# Designing a minibinder against a Curtobacterium DUF222 protein

Target sequence: MTDEHRTPRPEDDAARLGLVVVGEAAALQSGDEAALDASEQNIRDTIDELVDEPLTQRQEEVVERLAAAGGTLTAGLSGALAAQSGRSVDDVLEGAARSVVWQQRLADQREDAGSQQREDAGGQQRDQQDENGRGEG

Starting binder sequence: LVLEIDGYEVYIHVAVHRMSSGKYLVSAVIVIADEDGNFLEAYLLPQVDAETPEEAEREVERKLEEAIREARRIVARRKAQ

Structure prediction before any mutation:
Amino acid sequence: MTDEHRTPRPEDDAARLGLVVVGEAAALQSGDEAALDASEQNIRDTIDELVDEPLTQRQEEVVERLAAAGGTLTAGLSGALAAQSGRSVDDVLEGAARSVVWQQRLADQREDAGSQQREDAGGQQRDQQDENGRGEG
Amino acid sequence: LVLEIDGYEVYIHVAVHRMSSGKYLVSAVIVIADEDGNFLEAYLLPQVDAETPEEAEREVERKLEEAIREARRIVARRKAQ
């Protein structure tokens, strides 16, 4: 088993947290109580994975309120955009999820370019190596 | 909820979240668009706590009324400009 440890980049944390917010918005739009429960558990699990030490009860509450605020805002904006554009809310939220991951992919490209010198093919294809891993501490 | 107020399109979403503490959190967002559907503004209203599901339902009703009132205020301000 591979137990590679490295310090996550800010872009990795941002992608994880962004996907949590999009997932919360999707659960809110579904109206499904079980989906919302699962999303809120995922918020807690993500926090536990990202912090080095347990949060106080108060700090956990603050983070949960922030995630709820972000999820609610995202749900409302995506619903409005869906209504305006004739798209489904699911399609809109998929686009939001791709946007969040895009920032992480850009960071991957910069690390690959930095470690191997600039790639002149960069107008078309990102480096597909995910395991160069030693970029940041 | 979708409303039309004085030519603006208004979208309101009221949400209830259950926190790990067992409390309920009631949130709402207002999105204002012009008559062509272009985004203008979005507001997240202040969150409100509720201790029971029944309190949460009452807070949802209050938050919806607050959101409609605030949306009307925002639209009136934009028309005066």

The target is a DUF222 domain-containing protein from Curtobacterium, possibly just one domain of it. Its helical site combines a largely nonpolar surface (Leu28, Thr72, Leu73, Ala75, Gly76, Leu77, Ala80) with a charged end (Glu61, Glu64, Arg65). The 81-residue binder meets it mainly through beta strands.

Every structure and binding outcome here is computed, not measured. Each mutant is made from and compared with the current lead, the best design so far. Residues below belong to the binder unless marked as the target's.

1. What happens on changing Ala42 to Ser, where strand 4 grazes target Leu77? Predicted binding is about the same, and the starting design remains the current lead. Serine keeps that marginal contact, and its hydroxyl appears to add little.

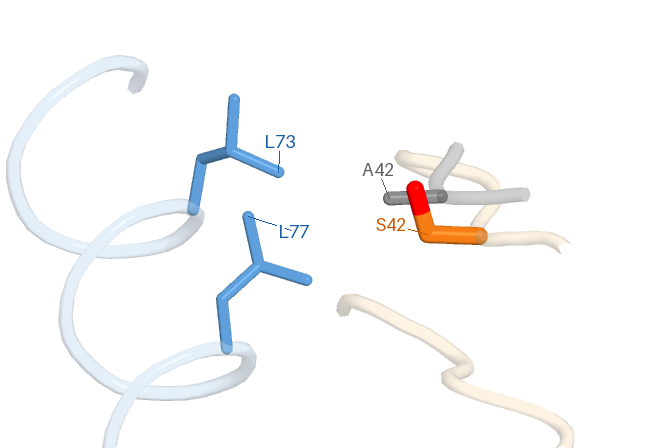
Ala42 to Ser, with the old side chain gray, the new one orange, and target Leu73 and Leu77 blue. Only one of the repeated predictions is pictured each time, with dashes for its possible hydrogen bonds; the discussion ignores those that don't recur across predictions.

2. How does Leu25 to Trp fare, replacing a strand 3 residue that rests against target Arg65? It is predicted to weaken binding. The ring reaches target Glu64 as well as Arg65, but its bulk may fit poorly here.

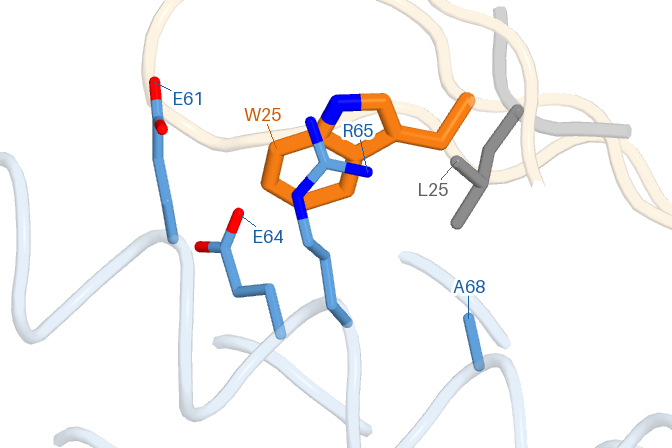
Leu25 to Trp, with target Glu61, Glu64 and Arg65.

3. Loop residue Asn38 brushes target Gln84, so what does Asn38 to Leu do? The prediction hardly moves. Leucine makes no lasting contact, suggesting that it finds little to bury itself against.

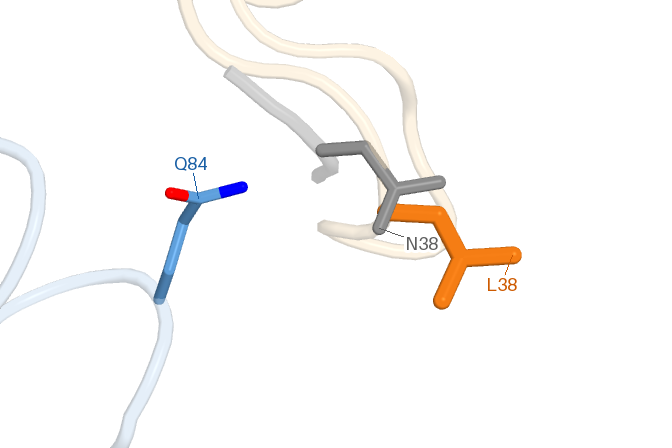
Asn38 to Leu, with target Gln84.

4. What about Lys23 to Ile, given that this strand 3 lysine forms a salt bridge with target Glu61 but lies near positively charged target Arg65? The mutant comes out level in the prediction. Isoleucine has neither interaction, so losing an attraction and a repulsion may cancel out.

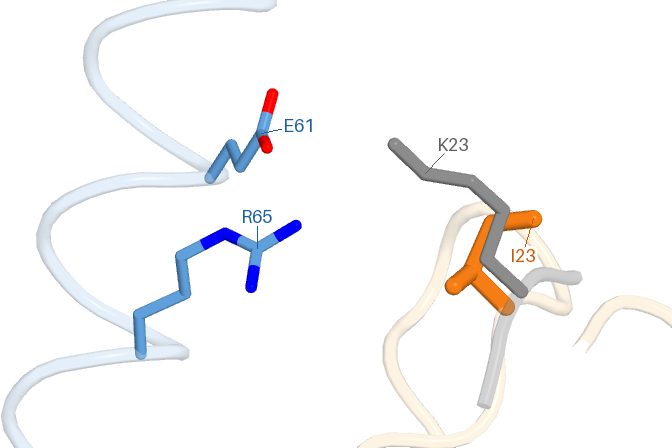
Lys23 to Ile, with target Glu61 and Arg65.

5. What comes of pairing Ala15 to His with Met19 to His on strand 2? The alanine touches target Leu28, and the methionine lies against target Glu61 and Arg65. Predicted binding is far weaker. His15 meets target Leu28 and Thr72, His19 trades target Arg65 for Glu64, and Lys23 loses its salt bridge. Crowding or burying polar rings could be costly, but neither substitution can be singled out.

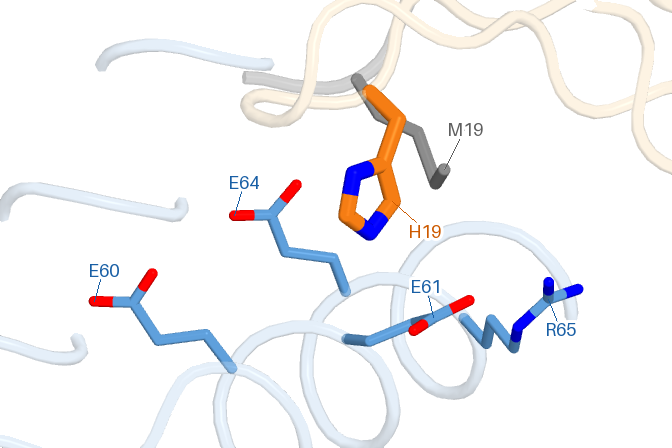
Met19 to His, with target Glu61, Glu64 and Arg65.

6. How does Leu25 to Lys work out where leucine leans on target Arg65? This mutant is less likely to bind, by the model. Lysine keeps the contact but sets two positive charges together, a probable source of repulsion, and Lys23 loses its bridge to target Glu61.

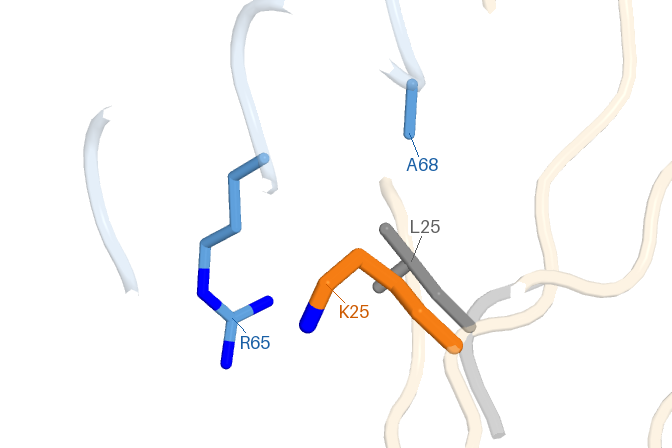
Leu25 to Lys, with target Arg65 and Ala68.

7. And what does the opposite charge, Leu25 to Glu, do at that contact with target Arg65? It comes out behind in the prediction. Glutamate forms a salt bridge with the arginine, but Gln47 loses its hydrogen bond to that residue's backbone and Met19 leaves target Glu61. A charge pair apparently cannot replace leucine's nonpolar fit.

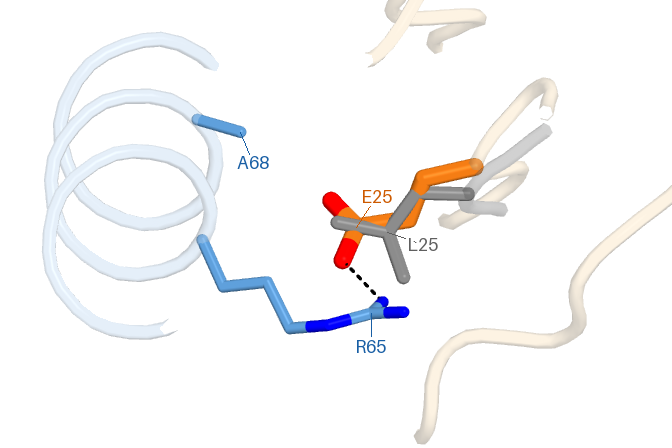
Leu25 to Glu, with target Arg65 and Ala68.

8. What follows from His13 to Phe on strand 2, where histidine only skims target Leu28, Gln29, Thr72, Ala75 and Gly76? The substitution is predicted to strengthen binding, and this mutant becomes the current lead. Phenylalanine settles against target Leu28, Gln29, Ala75 and Gly76. The small alanine and glycine probably leave a shallow surface that suits a nonpolar ring.

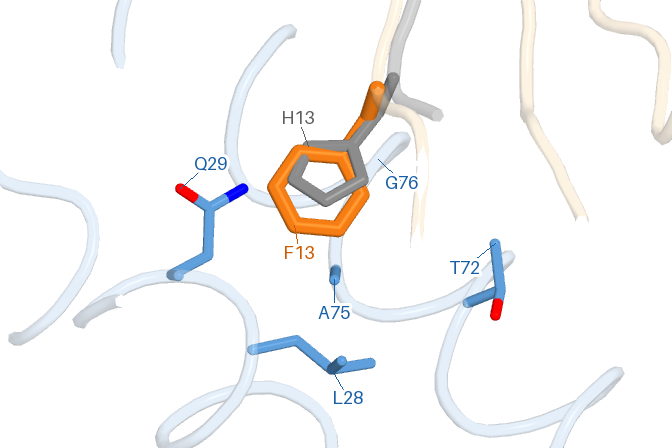
His13 to Phe, with target Leu28, Gln29, Ala75 and Gly76.

9. How do Ala15 to Leu and Ser20 to Gly fare together? Ala15 now touches target Leu28 and Thr72, while loop residue Ser20 hydrogen-bonds to target Glu64 through both backbone and side chain. The pair falls far behind in the prediction. Gly20 keeps only the backbone bond, and Leu15 contacts target Leu28 while Phe13 and His17 lose it. Crowding, the missing hydroxyl or a floppier loop could each contribute.

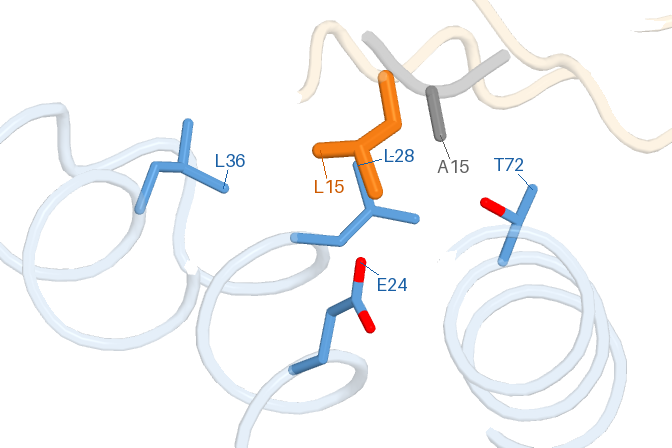
Ala15 to Leu, with target Glu24, Leu28 and Thr72.

10. What about Phe13 to Trp with Leu25 to Lys, replacing the ring on the target's Leu28 and Gly76 patch and the leucine on target Arg65? By the model, this mutant is far less likely to bind. It cannot be placed reliably on the target, so no contacts explain the result. Lys25 is unfavorable alone in mutant 6, and tryptophan's share is unknown.

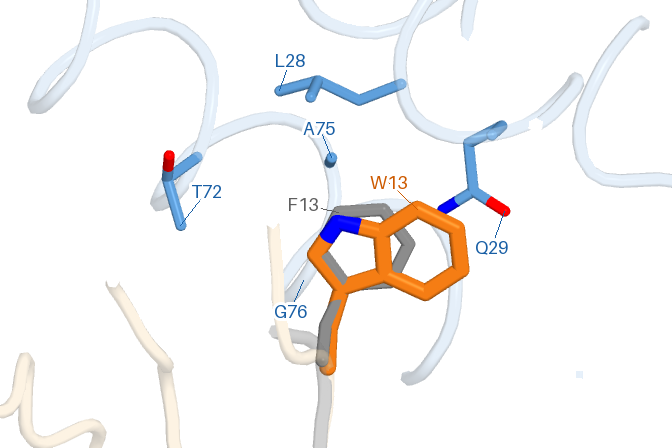
Phe13 to Trp, with target Leu28, Gln29, Ala75 and Gly76.

11. Does Leu25 to Val, shortening the side chain against target Arg65, make a difference? Predicted binding is essentially unchanged, and the current lead keeps leucine. Valine scarcely reaches the arginine, so being compact and nonpolar may matter more here than the contact itself.

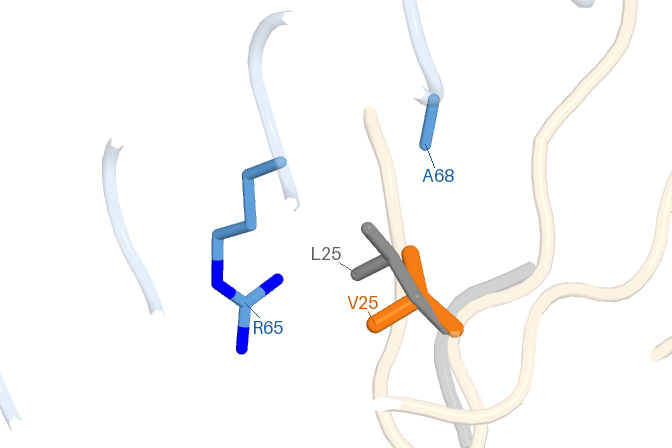
Leu25 to Val, with target Arg65 and Ala68.

12. What results from Arg18 to Lys plus Leu25 to Trp? The backbone of Arg18, on strand 2, hydrogen-bonds to target Glu40, and Leu25 touches target Arg65. Predicted binding is weaker. Lys18 only grazes target Glu40, Trp25 spreads over target Glu61, Glu64 and Arg65, and Gln47 loses its hydrogen bond. Given mutant 2, tryptophan is a plausible cause, though lysine may contribute.

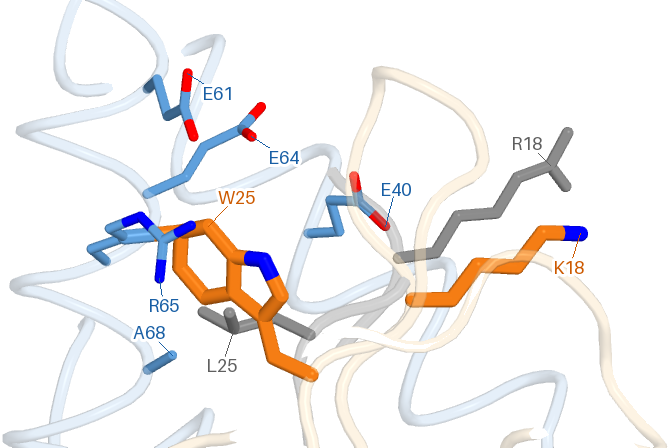
Arg18 to Lys and Leu25 to Trp, with target Glu40, Glu61, Glu64 and Arg65.

13. How do His17 to Gln and Phe39 to Leu perform together? On strand 2, His17 hydrogen-bonds to target Glu24 and touches target Leu28 and Ala68, while loop residue Phe39 skims target Leu77 and Gln84. The mutant comes out ahead in the prediction, and both substitutions enter the current lead. Gln17 keeps histidine's partners and adds a hydrogen bond to target Thr72. Leu39 stays peripheral, while Ala42 closes in on target Leu77. A flexible amide or a smaller loop residue might help, but their effects cannot be separated.

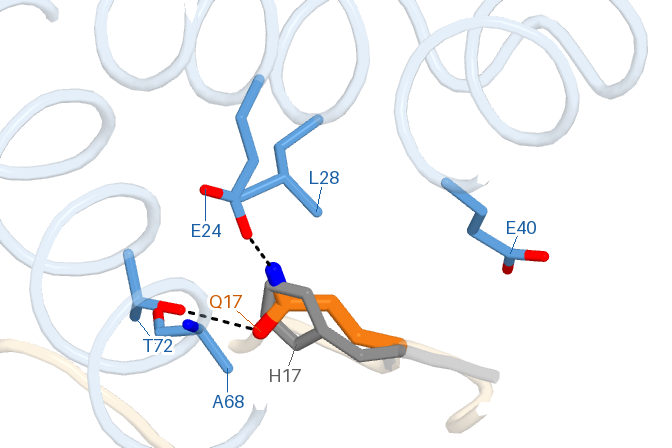
His17 to Gln, with target Glu24, Leu28, Ala68 and Thr72.

14. What do Glu9 to Thr and Met19 to Leu do on strand 2, where Glu9 has no stable target partner and Met19 lies against target Glu61 and Arg65? They leave predicted binding about where it is. Thr9 brushes target Gln84 and Leu19 only skims the charged end, suggesting that methionine's closer contact is dispensable.

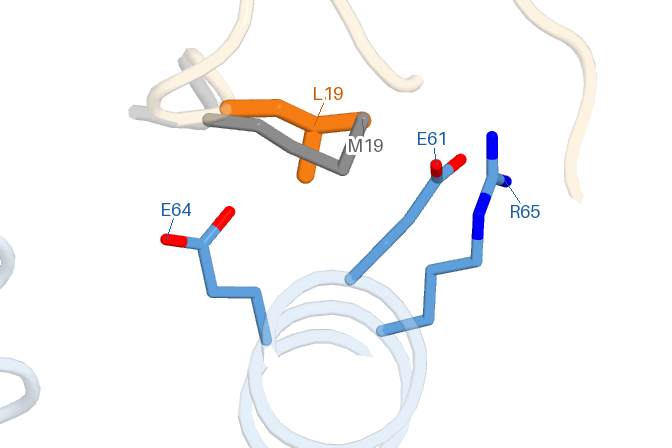
Met19 to Leu, with target Glu61, Glu64 and Arg65.

15. What if Met19 to Leu accompanies Leu25 to Val, changing two residues that touch target Arg65? The model finds binding about as likely as before. Leu19 rests against target Glu64 and Arg65, Val25 makes little contact, and Lys23 bridges to target Glu61. Small gains and losses may balance.

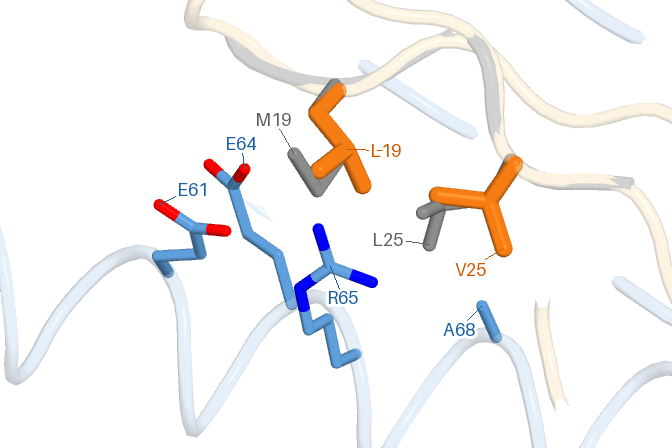
Met19 to Leu and Leu25 to Val, with target Glu61, Glu64 and Arg65.

16. How does Met19 to Leu, at the contact with target Glu61 and Arg65, combine with Ile30 to Val, at a strand 3 position with no regular target contact? The prediction is roughly a tie. Leu19 touches the charged end lightly and Val30 stays off the interface, so both conservative changes seem tolerated.

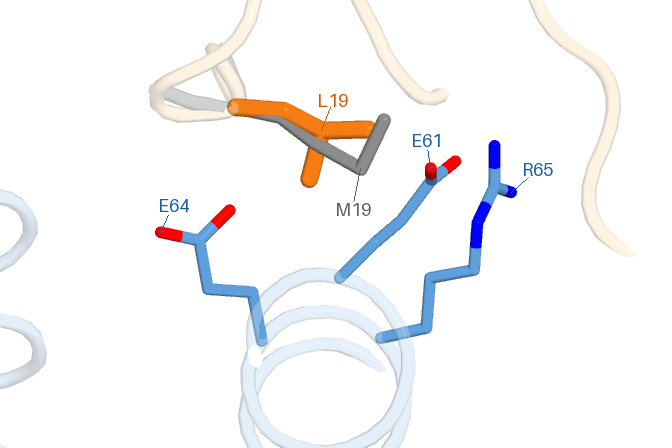
Met19 to Leu, with target Glu61, Glu64 and Arg65.

17. Ser27 on strand 3 just reaches target Thr72, so what does Ser27 to Asn do? Predicted binding holds steady. The longer asparagine sits more closely against the threonine, but the cost of partly burying its amide may offset that.

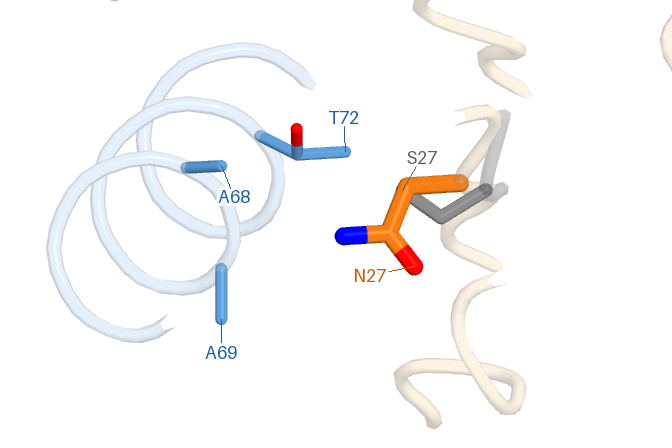
Ser27 to Asn, with target Ala68, Ala69 and Thr72.

18. What of Glu9 to Thr with Leu25 to Val, replacing an unengaged glutamate and the leucine against target Arg65? Neither design pulls ahead in the prediction. Thr9 grazes target Gln84 and Val25 grazes target Arg65, consistent with the other neutral mutants carrying them.

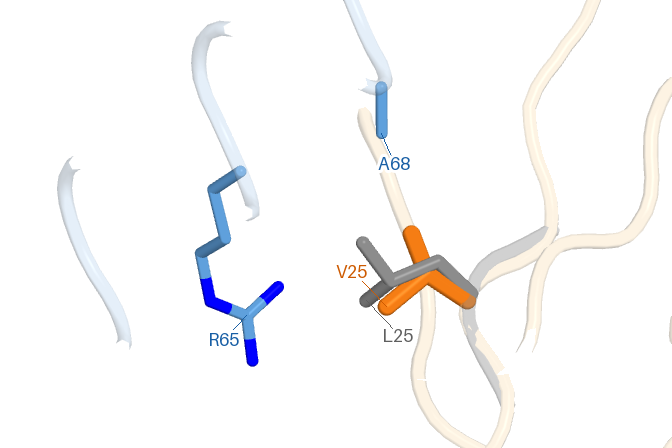
Leu25 to Val, with target Arg65 and Ala68.

19. How does Gln17 to Met fare with Leu25 to Val, given that Gln17 hydrogen-bonds to target Glu24 and Thr72 and Leu25 touches target Arg65? Predicted binding is similar, and the current lead stands. Met17 loses those bonds but lies against target Glu24, Leu28 and Ala68. Val25 again makes little contact, and Ser20 gains a hydrogen bond to target Arg44. The new interactions may compensate for the old.

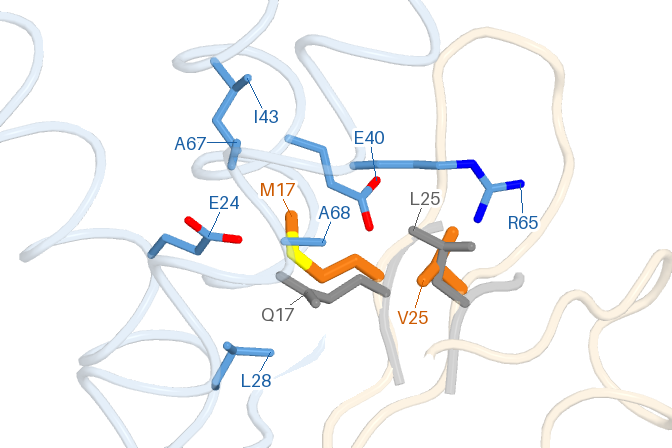
Gln17 to Met and Leu25 to Val, with target Glu24, Leu28, Arg65 and Ala68.

The best design overall is mutant 13, carrying His13 to Phe, His17 to Gln and Phe39 to Leu. It comes out far ahead of the start in the prediction, with a confidently modelled interface.

Final binder sequence: LVLEIDGYEVYIFVAVQRMSSGKYLVSAVIVIADEDGNLLEAYLLPQVDAETPEEAEREVERKLEEAIREARRIVARRKAQ

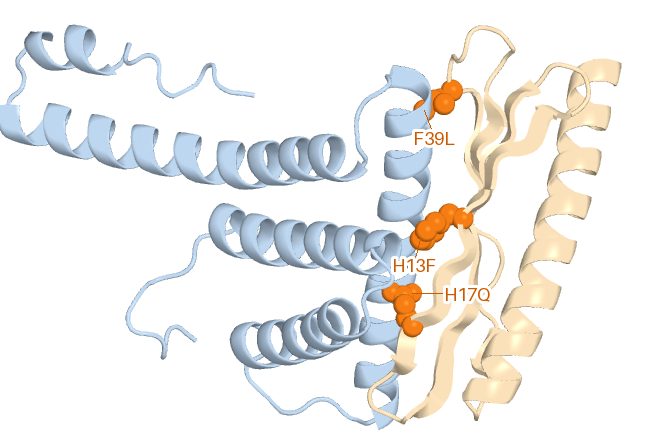
The final complex, with the target pale blue, the binder pale orange and the side chains that differ from the start as orange spheres.

For this target, the predictions favor a largely nonpolar strand face. Phe13 over target Leu28, Gln29, Ala75 and Gly76 is the clearest single gain, while Tyr11, Val29, Val31, Ala42 and Leu44 cover the target's helical surface from Ala69 to Ala83. Position 17 suits glutamine, favored together with Leu39, although methionine also appears acceptable. Polar contacts complete the modelled interface: Arg18 with target Glu40, Ser20 with target Glu64, and Gln47 and Asp49 with target Arg65.

Even at the charged end, the predictions favor moderate nonpolar side chains: methionine or leucine at position 19, and leucine or valine at 25. They argue against tryptophan or either charge at 25. Enlarging Ala15 or Phe13, putting histidine at 19 and removing the Ser20 hydroxyl also look risky, though that evidence comes only from paired substitutions.